# Reading nanobody swaps against an AAA domain

The target is an AAA domain-containing protein from Algoriphagus, and this sequence may be just one domain of it.

Target sequence: MLLGPRRSGKTAFVQDFLKTIDTSQALILNGEDVLDSALLQERSVSNYSRLLSGKNLLVIDEAQHIADIGMILKLIVDSIEDIQIIATGSSSFDN

Starting nanobody (VHH): EVQLVESGGGLVQAGGSLRLSCVASGIISSSTLLAWYRQPPGNERDWVATIIGKLPYYADSVKGRFTVSRDNAKNTLYLQMNSLEPEDTATYYCWDFNNDIWGQGTLVTVSS

Here is the predicted structure of the unmutated complex.
Amino acid sequence: MLLGPRRSGKTAFVQDFLKTIDTSQALILNGEDVLDSALLQERSVSNYSRLLSGKNLLVIDEAQHIADIGMILKLIVDSIEDIQIIATGSSSFDN
Amino acid sequence: EVQLVESGGGLVQAGGSLRLSCVASGIISSSTLLAWYRQPPGNERDWVATIIGKLPYYADSVKGRFTVSRDNAKNTLYLQMNSLEPEDTATYYCWDFNNDIWGQGTLVTVSS
Repeated sequence: MLLGPRRSGKTAFVQDFLKTIDTSQALILNGEDVLDSALLQERSVSNYSRLLSGKNLLVIDEAQHIADIGMILKLIVDSIEDIQIIATGSSSFDN
Repeated sequence: EVQLVESGGGLVQAGGSLRLSCVASGIISSSTLLAWYRQPPGNERDWVATIIGKLPYYADSVKGRFTVSRDNAKNTLYLQMNSLEPEDTATYYCWDFNNDIWGQGTLVTVSS
């Protein structure tokens, strides 16, 4: 059965989008991956600067599974210049 | 509520060009991610292009032929389509990633 575009959603966009980009300038994380989630848990400017060095895009799929993701994203936005963030998941992470 | 209105579609011969516009209205910010999708007759919607920050991104099928751009002052996303092929025939939709809202679409028909 074909469903409307709303049901293909943000996750489908991220998956299709990532197939077409040069990932050398992006950090791509899956919130369901324990190792990816762990990369963000050291809440320091130095950690995020290291992770995002040479990057202009942070993509987090399934961000709702990352502990304290709202606070983490706020710190990244506040401390890392010229980073664009795409995050998908439950409405609670959309802040 | 955000509303999206696409325009600029029509009938064009292969090799021709069209420029589509998607005007976003309502409460919207310059950081809102807008994307172009298309739905060929009888098929699923496929992602076409988006712009994130200053950087454009394209599906492989349109790379080099289509150019996406955005005018933040007008809240308008553009798609310049050059070297059109019959396979580009579709209804083209604008999508607001942040609010998960679609426009009603604009039909592009490319005849050989």

The site combines a helix bearing F13, F17 and T20, strand residues Q84, I86 and T88, and loop residues including K10 and I21. Numbering runs sequentially along each chain, without an antibody scheme. Every structure here is a computer model, and every binding outcome is a prediction drawn from such models, not a measurement.

Initially, the binder's L33, Y37, W47, T50, W95 and F97 surround target F13, while its I52 and Y57 meet target F17. Each candidate alters the best design so far and is compared with it.

## 1. N99L

Problem: Consider N99L in CDR3. Is it predicted to raise, lower or preserve binding?

Solution: Raise it, so L99 is kept. Neither side chain touches the target steadily, leaving the gain without a direct explanation. Elsewhere, binder L55 reaches target N56 and binder F97 reaches target V14, while the binder's W47 and W95 lose some contacts.

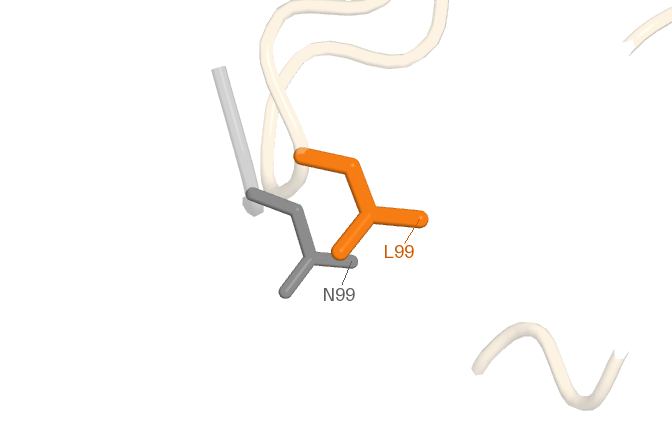
N99L has no target residue close enough to draw; close-ups show the old side chain in gray, the new in orange and target residues in blue. The close-ups each come from a single predicted structure, whose polar contacts are dashed; the text follows the consensus of the predictions, so the two can differ.

## 2. N98W

Problem: Does the CDR3 candidate N98W hold the target more tightly in the model?

Solution: Seemingly not; its grip loosens greatly. Binder N98 makes a backbone hydrogen bond to target K10, whereas with tryptophan no reliable pose emerges. The large ring may not fit this binding arrangement.

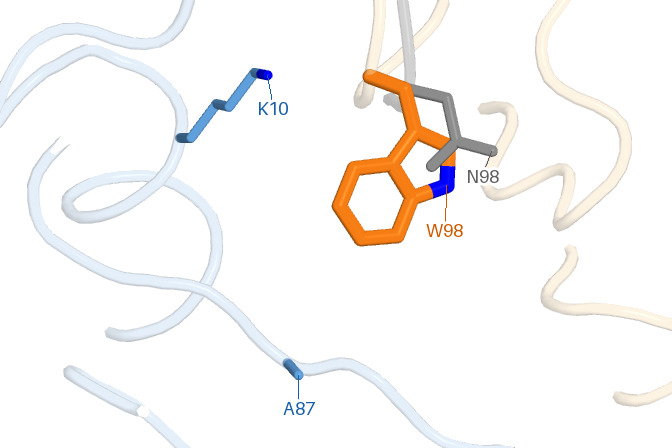
N98W with target K10 and A87.

## 3. N98F

Problem: Is N98F predicted to bind less well than the best design so far?

Solution: Yes, far less well. The smaller ring also leaves the placement uncertain, so the bond to target K10 can no longer be confirmed. Both swaps suggest that the current pose accommodates aromatic bulk poorly here.

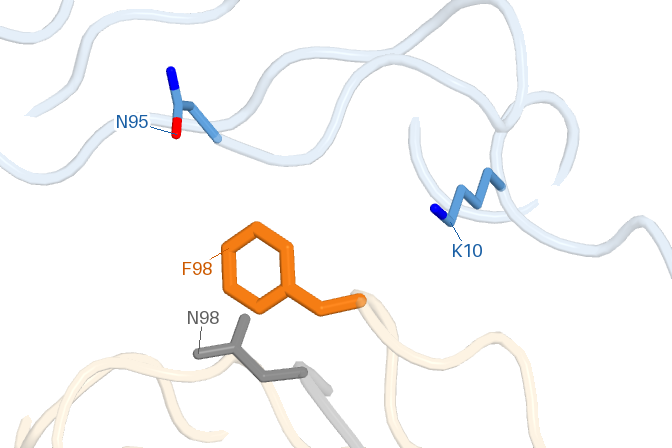
N98F with target K10 and N95.

## 4. I52Y

Problem: Would the CDR2 candidate I52Y be expected to outcompete the best design so far?

Solution: No, plausibly it would lose. Binder I52 nestles against target F17, Q84 and I86, but the tyrosine version finds no convincing pose. A long ring with a polar tip may be awkward in this largely hydrophobic spot.

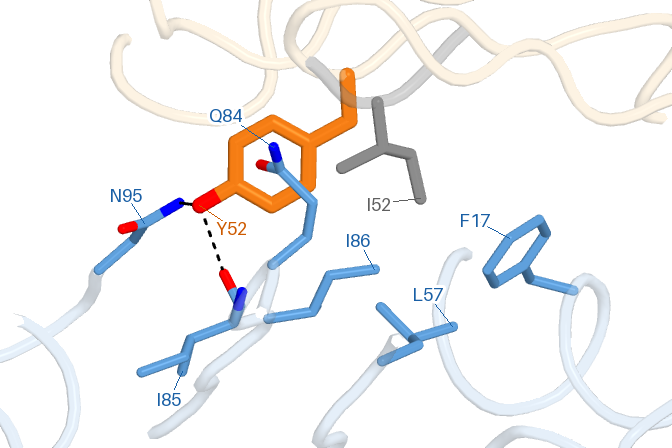
I52Y with target F17, L57, Q84 and I86.

## 5. L33R

Problem: Is L33R, in CDR1, likely to strengthen binding?

Solution: No, it is predicted to weaken it sharply. Binder L33 rests against target F13 and I86, and with arginine the complex cannot be placed confidently. Burying a charge between those nonpolar side chains is probably costly.

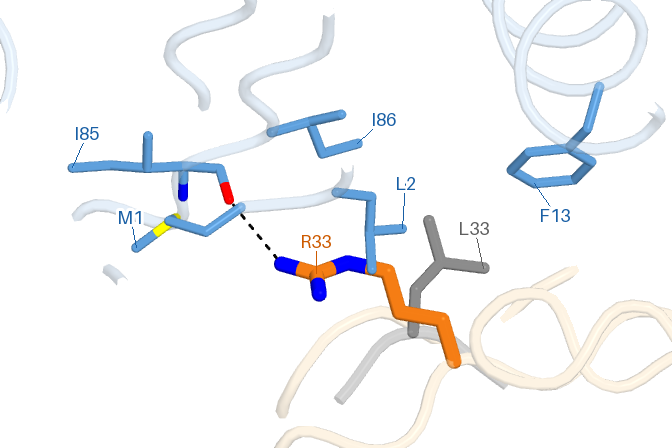
L33R with target L2, F13 and I86.

## 6. W95Y+N98E

Problem: Consider W95Y+N98E, both in CDR3. Does the pair raise, lower or preserve predicted binding?

Solution: It raises it, and both swaps carry forward. The pose shifts: binder Y95 gives up the tryptophan's contact with target F13, while E98 trades the backbone bond to target K10 for contact with target L2 and F13.

Binder L33 gains target F17 as the binder's W47, T50 and Y57 leave it. Binder T50 also hydrogen-bonds to target T20, and binder I52 reaches target I21. This comparison cannot credit either swap alone.

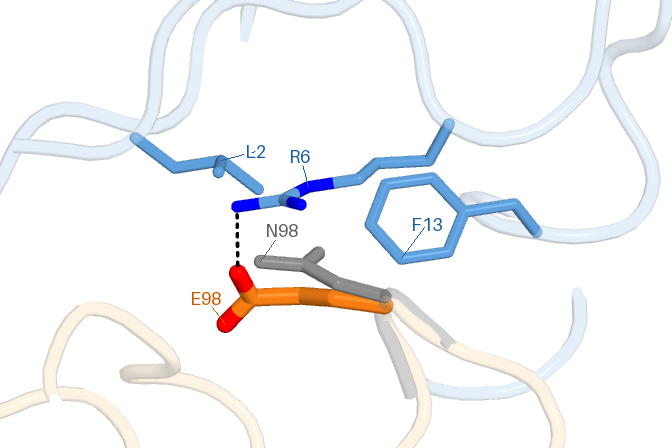
N98E with target L2, R6 and F13, the old binder overlaid on the new pose.

## 7. Y95Q

Problem: Does the modelled Y95Q candidate hold the target more tightly?

Solution: Seemingly not; its grip is much looser, and its pose is unresolved. Binder Y95 has no steady target contact, so lost contacts do not explain this. An aromatic ring here may support the shape of CDR3.

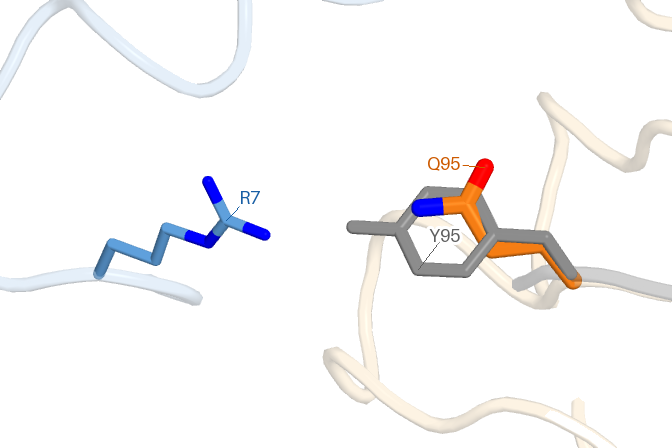
Y95Q with target R7, the candidate overlaid on the earlier pose.

## 8. F97I

Problem: Is the CDR3 candidate F97I expected to bind less well than the best design so far?

Solution: Yes, by a wide margin. Binder F97 now lies against D16 and F17 on the target helix, and isoleucine yields no dependable pose. A branched side chain probably cannot replace the ring's broad, flat surface.

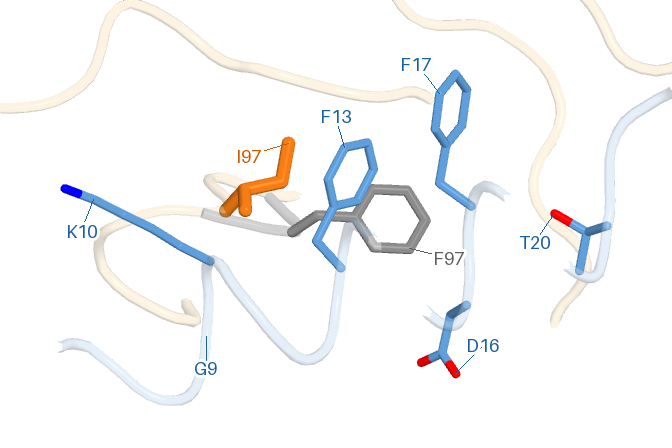
F97I with target F13, D16, F17 and T20.

## 9. Y57F

Problem: Would the CDR2 candidate Y57F outcompete the best design so far in the model?

Solution: No, plausibly it would lose. Both rings touch target I21, and binder F97 even gains a backbone hydrogen bond to target R7. The contacts do not explain the drop, though the missing hydroxyl may suit this partly polar edge.

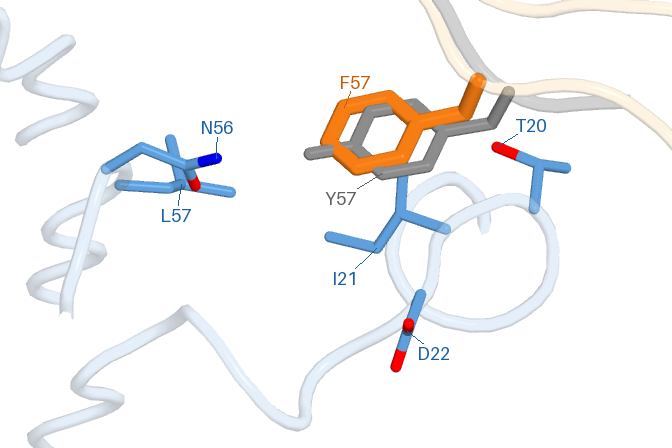
Y57F with target I21, D22 and N56.

## 10. E98N

Problem: Is E98N likely to strengthen binding?

Solution: No, the prediction is much weaker binding. Binder E98 reaches target L2 and F13, whereas restoring asparagine leaves no trustworthy pose. W95Y therefore appears unable to deliver the earlier gain alone; it may need a longer side chain at binder position 98.

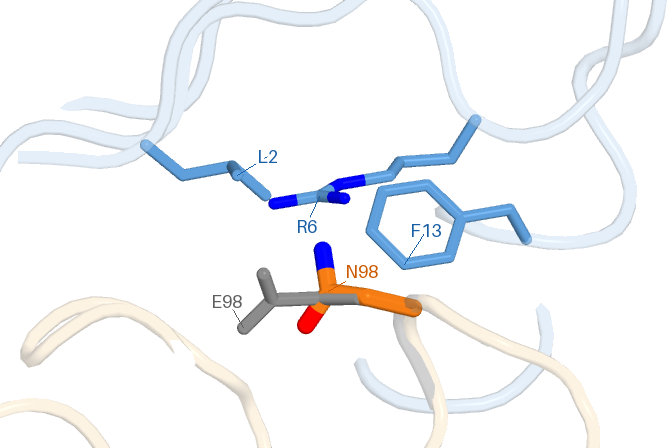
E98N with target L2, R6 and F13, the candidate overlaid on the earlier pose.

## 11. E98Y

Problem: Consider E98Y. Is it expected to raise, lower or preserve binding?

Solution: Raise it, so Y98 carries forward. It keeps the glutamate's contacts with target L2 and F13, adds target P5 and R7, and hydrogen-bonds to the P5 backbone. Binder L99 now meets target R7, while binder D100 leaves R7 and forms a salt bridge with target K10.

Tyrosine offers both a nonpolar face and a hydrogen-bonding tip. The aromatics tried here earlier were paired with binder W95, so the shifted pose may be what makes room for a ring.

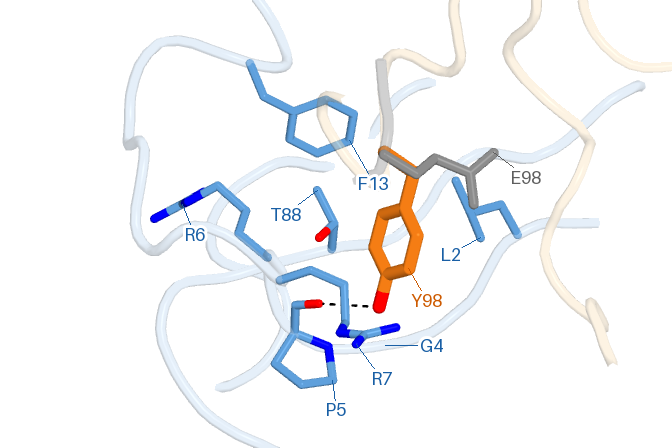
E98Y with target L2, P5, R7 and F13.

## 12. T32E

Problem: Does the CDR1 candidate T32E hold the target more tightly in the model?

Solution: Seemingly not; its grip stays similar, and T32 remains. The threonine only grazes target M1, L2, Q84 and I86, and glutamate brushes just M1 and Q84. Binder L99 loses target R7. Position 32 is probably peripheral enough to tolerate a charge.

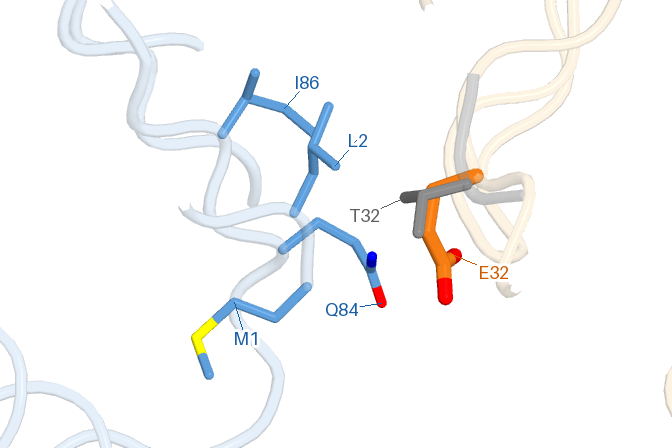
T32E with target M1, L2, Q84 and I86.

## 13. Y95W+Y98D

Problem: Is Y95W+Y98D predicted to bind less well than the best design so far?

Solution: Yes, less well. Binder W95 regains target F13, but D98 exchanges all the tyrosine's contacts for a backbone hydrogen bond to target K10. The pose shifts, returning the binder's W47, T50 and Y57 to target F17, while binder L33 loses target L2 and F17. This resembles the earlier arrangement, and neither swap can be blamed separately.

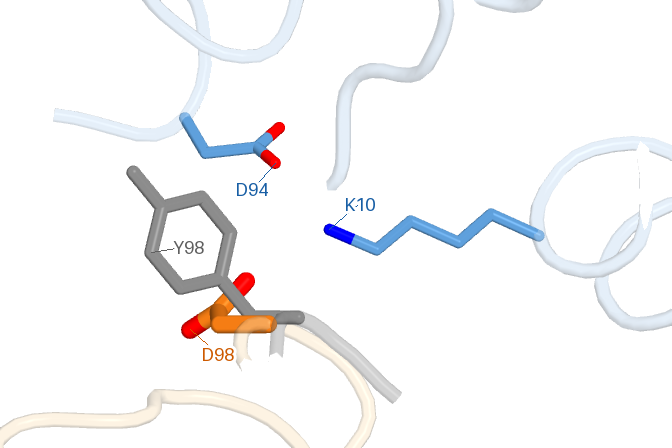
Y98D with target K10 and D94, the old binder overlaid on the new pose.

## 14. F97V

Problem: Would F97V be expected to outcompete the best design so far?

Solution: No, plausibly it would lose heavily. Without the binder's ring against target D16 and F17, the model settles on no clear pose. Like isoleucine, valine probably covers too little of the helix.

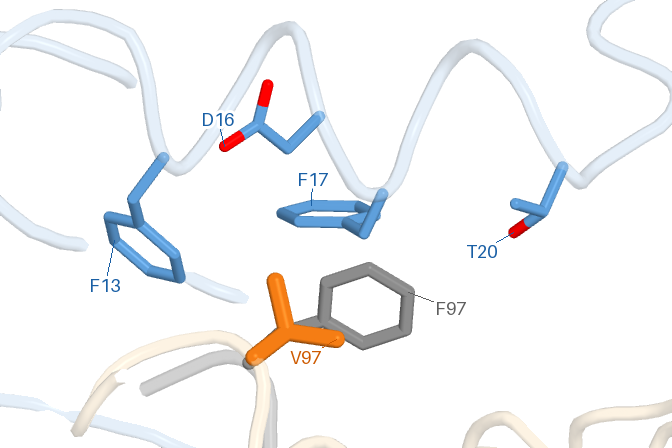
F97V with target F13, D16, F17 and T20, the candidate overlaid on the earlier pose.

## 15. D100L

Problem: Is D100L, in CDR3, likely to strengthen binding?

Solution: No, predicted binding falls steeply. Leucine cannot make the aspartate's salt bridge with target K10 and has no lasting target contact. Binder Y98 also loses its hydrogen bond to target P5, and binder L99 leaves target R7. The charge pair may anchor this whole stretch.

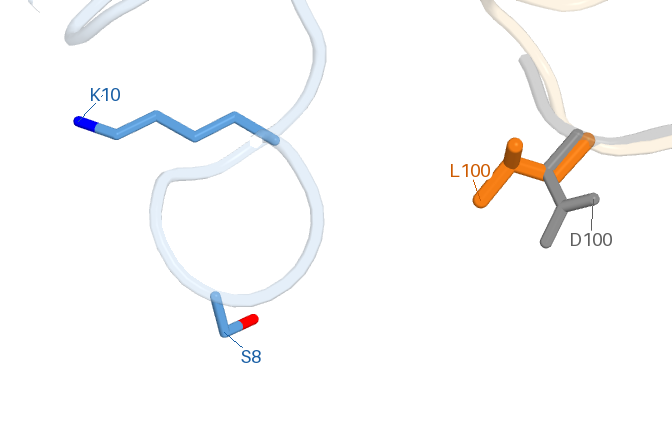
D100L with target S8 and K10.

## 16. Y57I

Problem: Consider Y57I. Does it raise, lower or preserve modelled binding?

Solution: It lowers it greatly. Binder Y57 now touches target I21 and D22, while isoleucine leaves the binding geometry in doubt. Together with Y57F, this suggests that both ring and hydroxyl contribute.

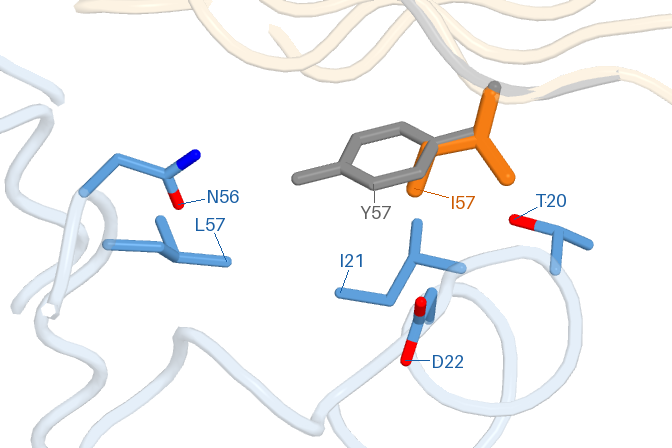
Y57I with target I21, D22 and N56, the candidate overlaid on the earlier pose.

## 17. I52L

Problem: Is the I52L candidate predicted to hold the target more tightly?

Solution: Seemingly not; its grip loosens markedly. Binder I52 contacts target F17, I21, L57 and I86; leucine keeps F17 and I86 but trades the others for Q84. Binder L33 loses target I86 and binder Y57 loses target D22, and new contacts with the target helix evidently do not compensate. Since tyrosine also fares worse, isoleucine's particular shape probably matters more than hydrophobicity alone.

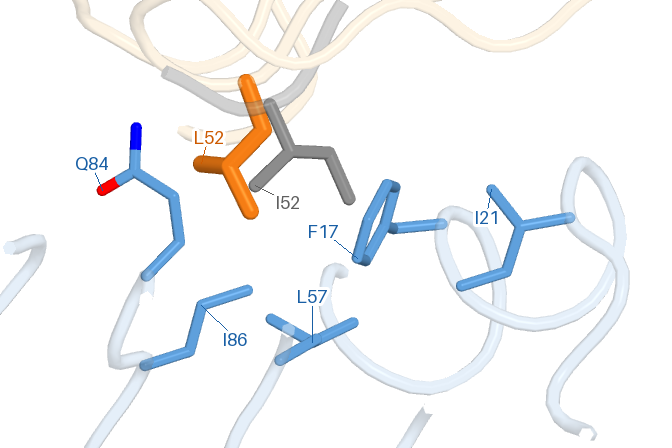
I52L with target F17, I21, L57, Q84 and I86.

## What this target wants

The best design overall is candidate 11, which differs from the start by W95Y+N98Y+N99L. It is predicted to bind far better than the start, with moderate confidence in the modelled interface.

Final sequence: EVQLVESGGGLVQAGGSLRLSCVASGIISSSTLLAWYRQPPGNERDWVATIIGKLPYYADSVKGRFTVSRDNAKNTLYLQMNSLEPEDTATYYCYDFYLDIWGQGTLVTVSS

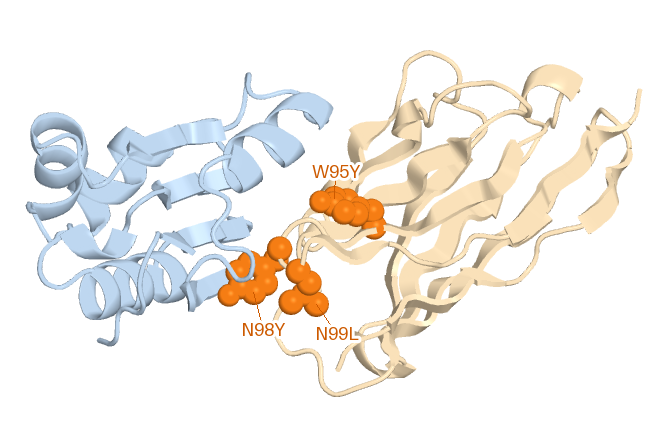
The whole final complex, with the target pale blue, the binder pale orange and side chains that differ from the start as orange spheres.

The predictions favor a closely fitted hydrophobic center: binder L33 against target L2, F13, F17 and I86, binder I52 against target F17, I21, L57 and I86, and the ring of binder F97 against the helix. Around it, they favor tyrosine at binder 57 beside target I21 and D22, tyrosine at binder 98 bonding to the target P5 backbone, and aspartate at binder 100 pairing with target K10. Binder Y95 and L99 seem to help at least partly indirectly.

They disfavor arginine at binder 33, leucine or tyrosine at 52, losing the ring at 57, 95 or 97, and removing the charge at 100. Position 98 should be chosen together with 95, since a ring there is favored only in the pose that includes Y95.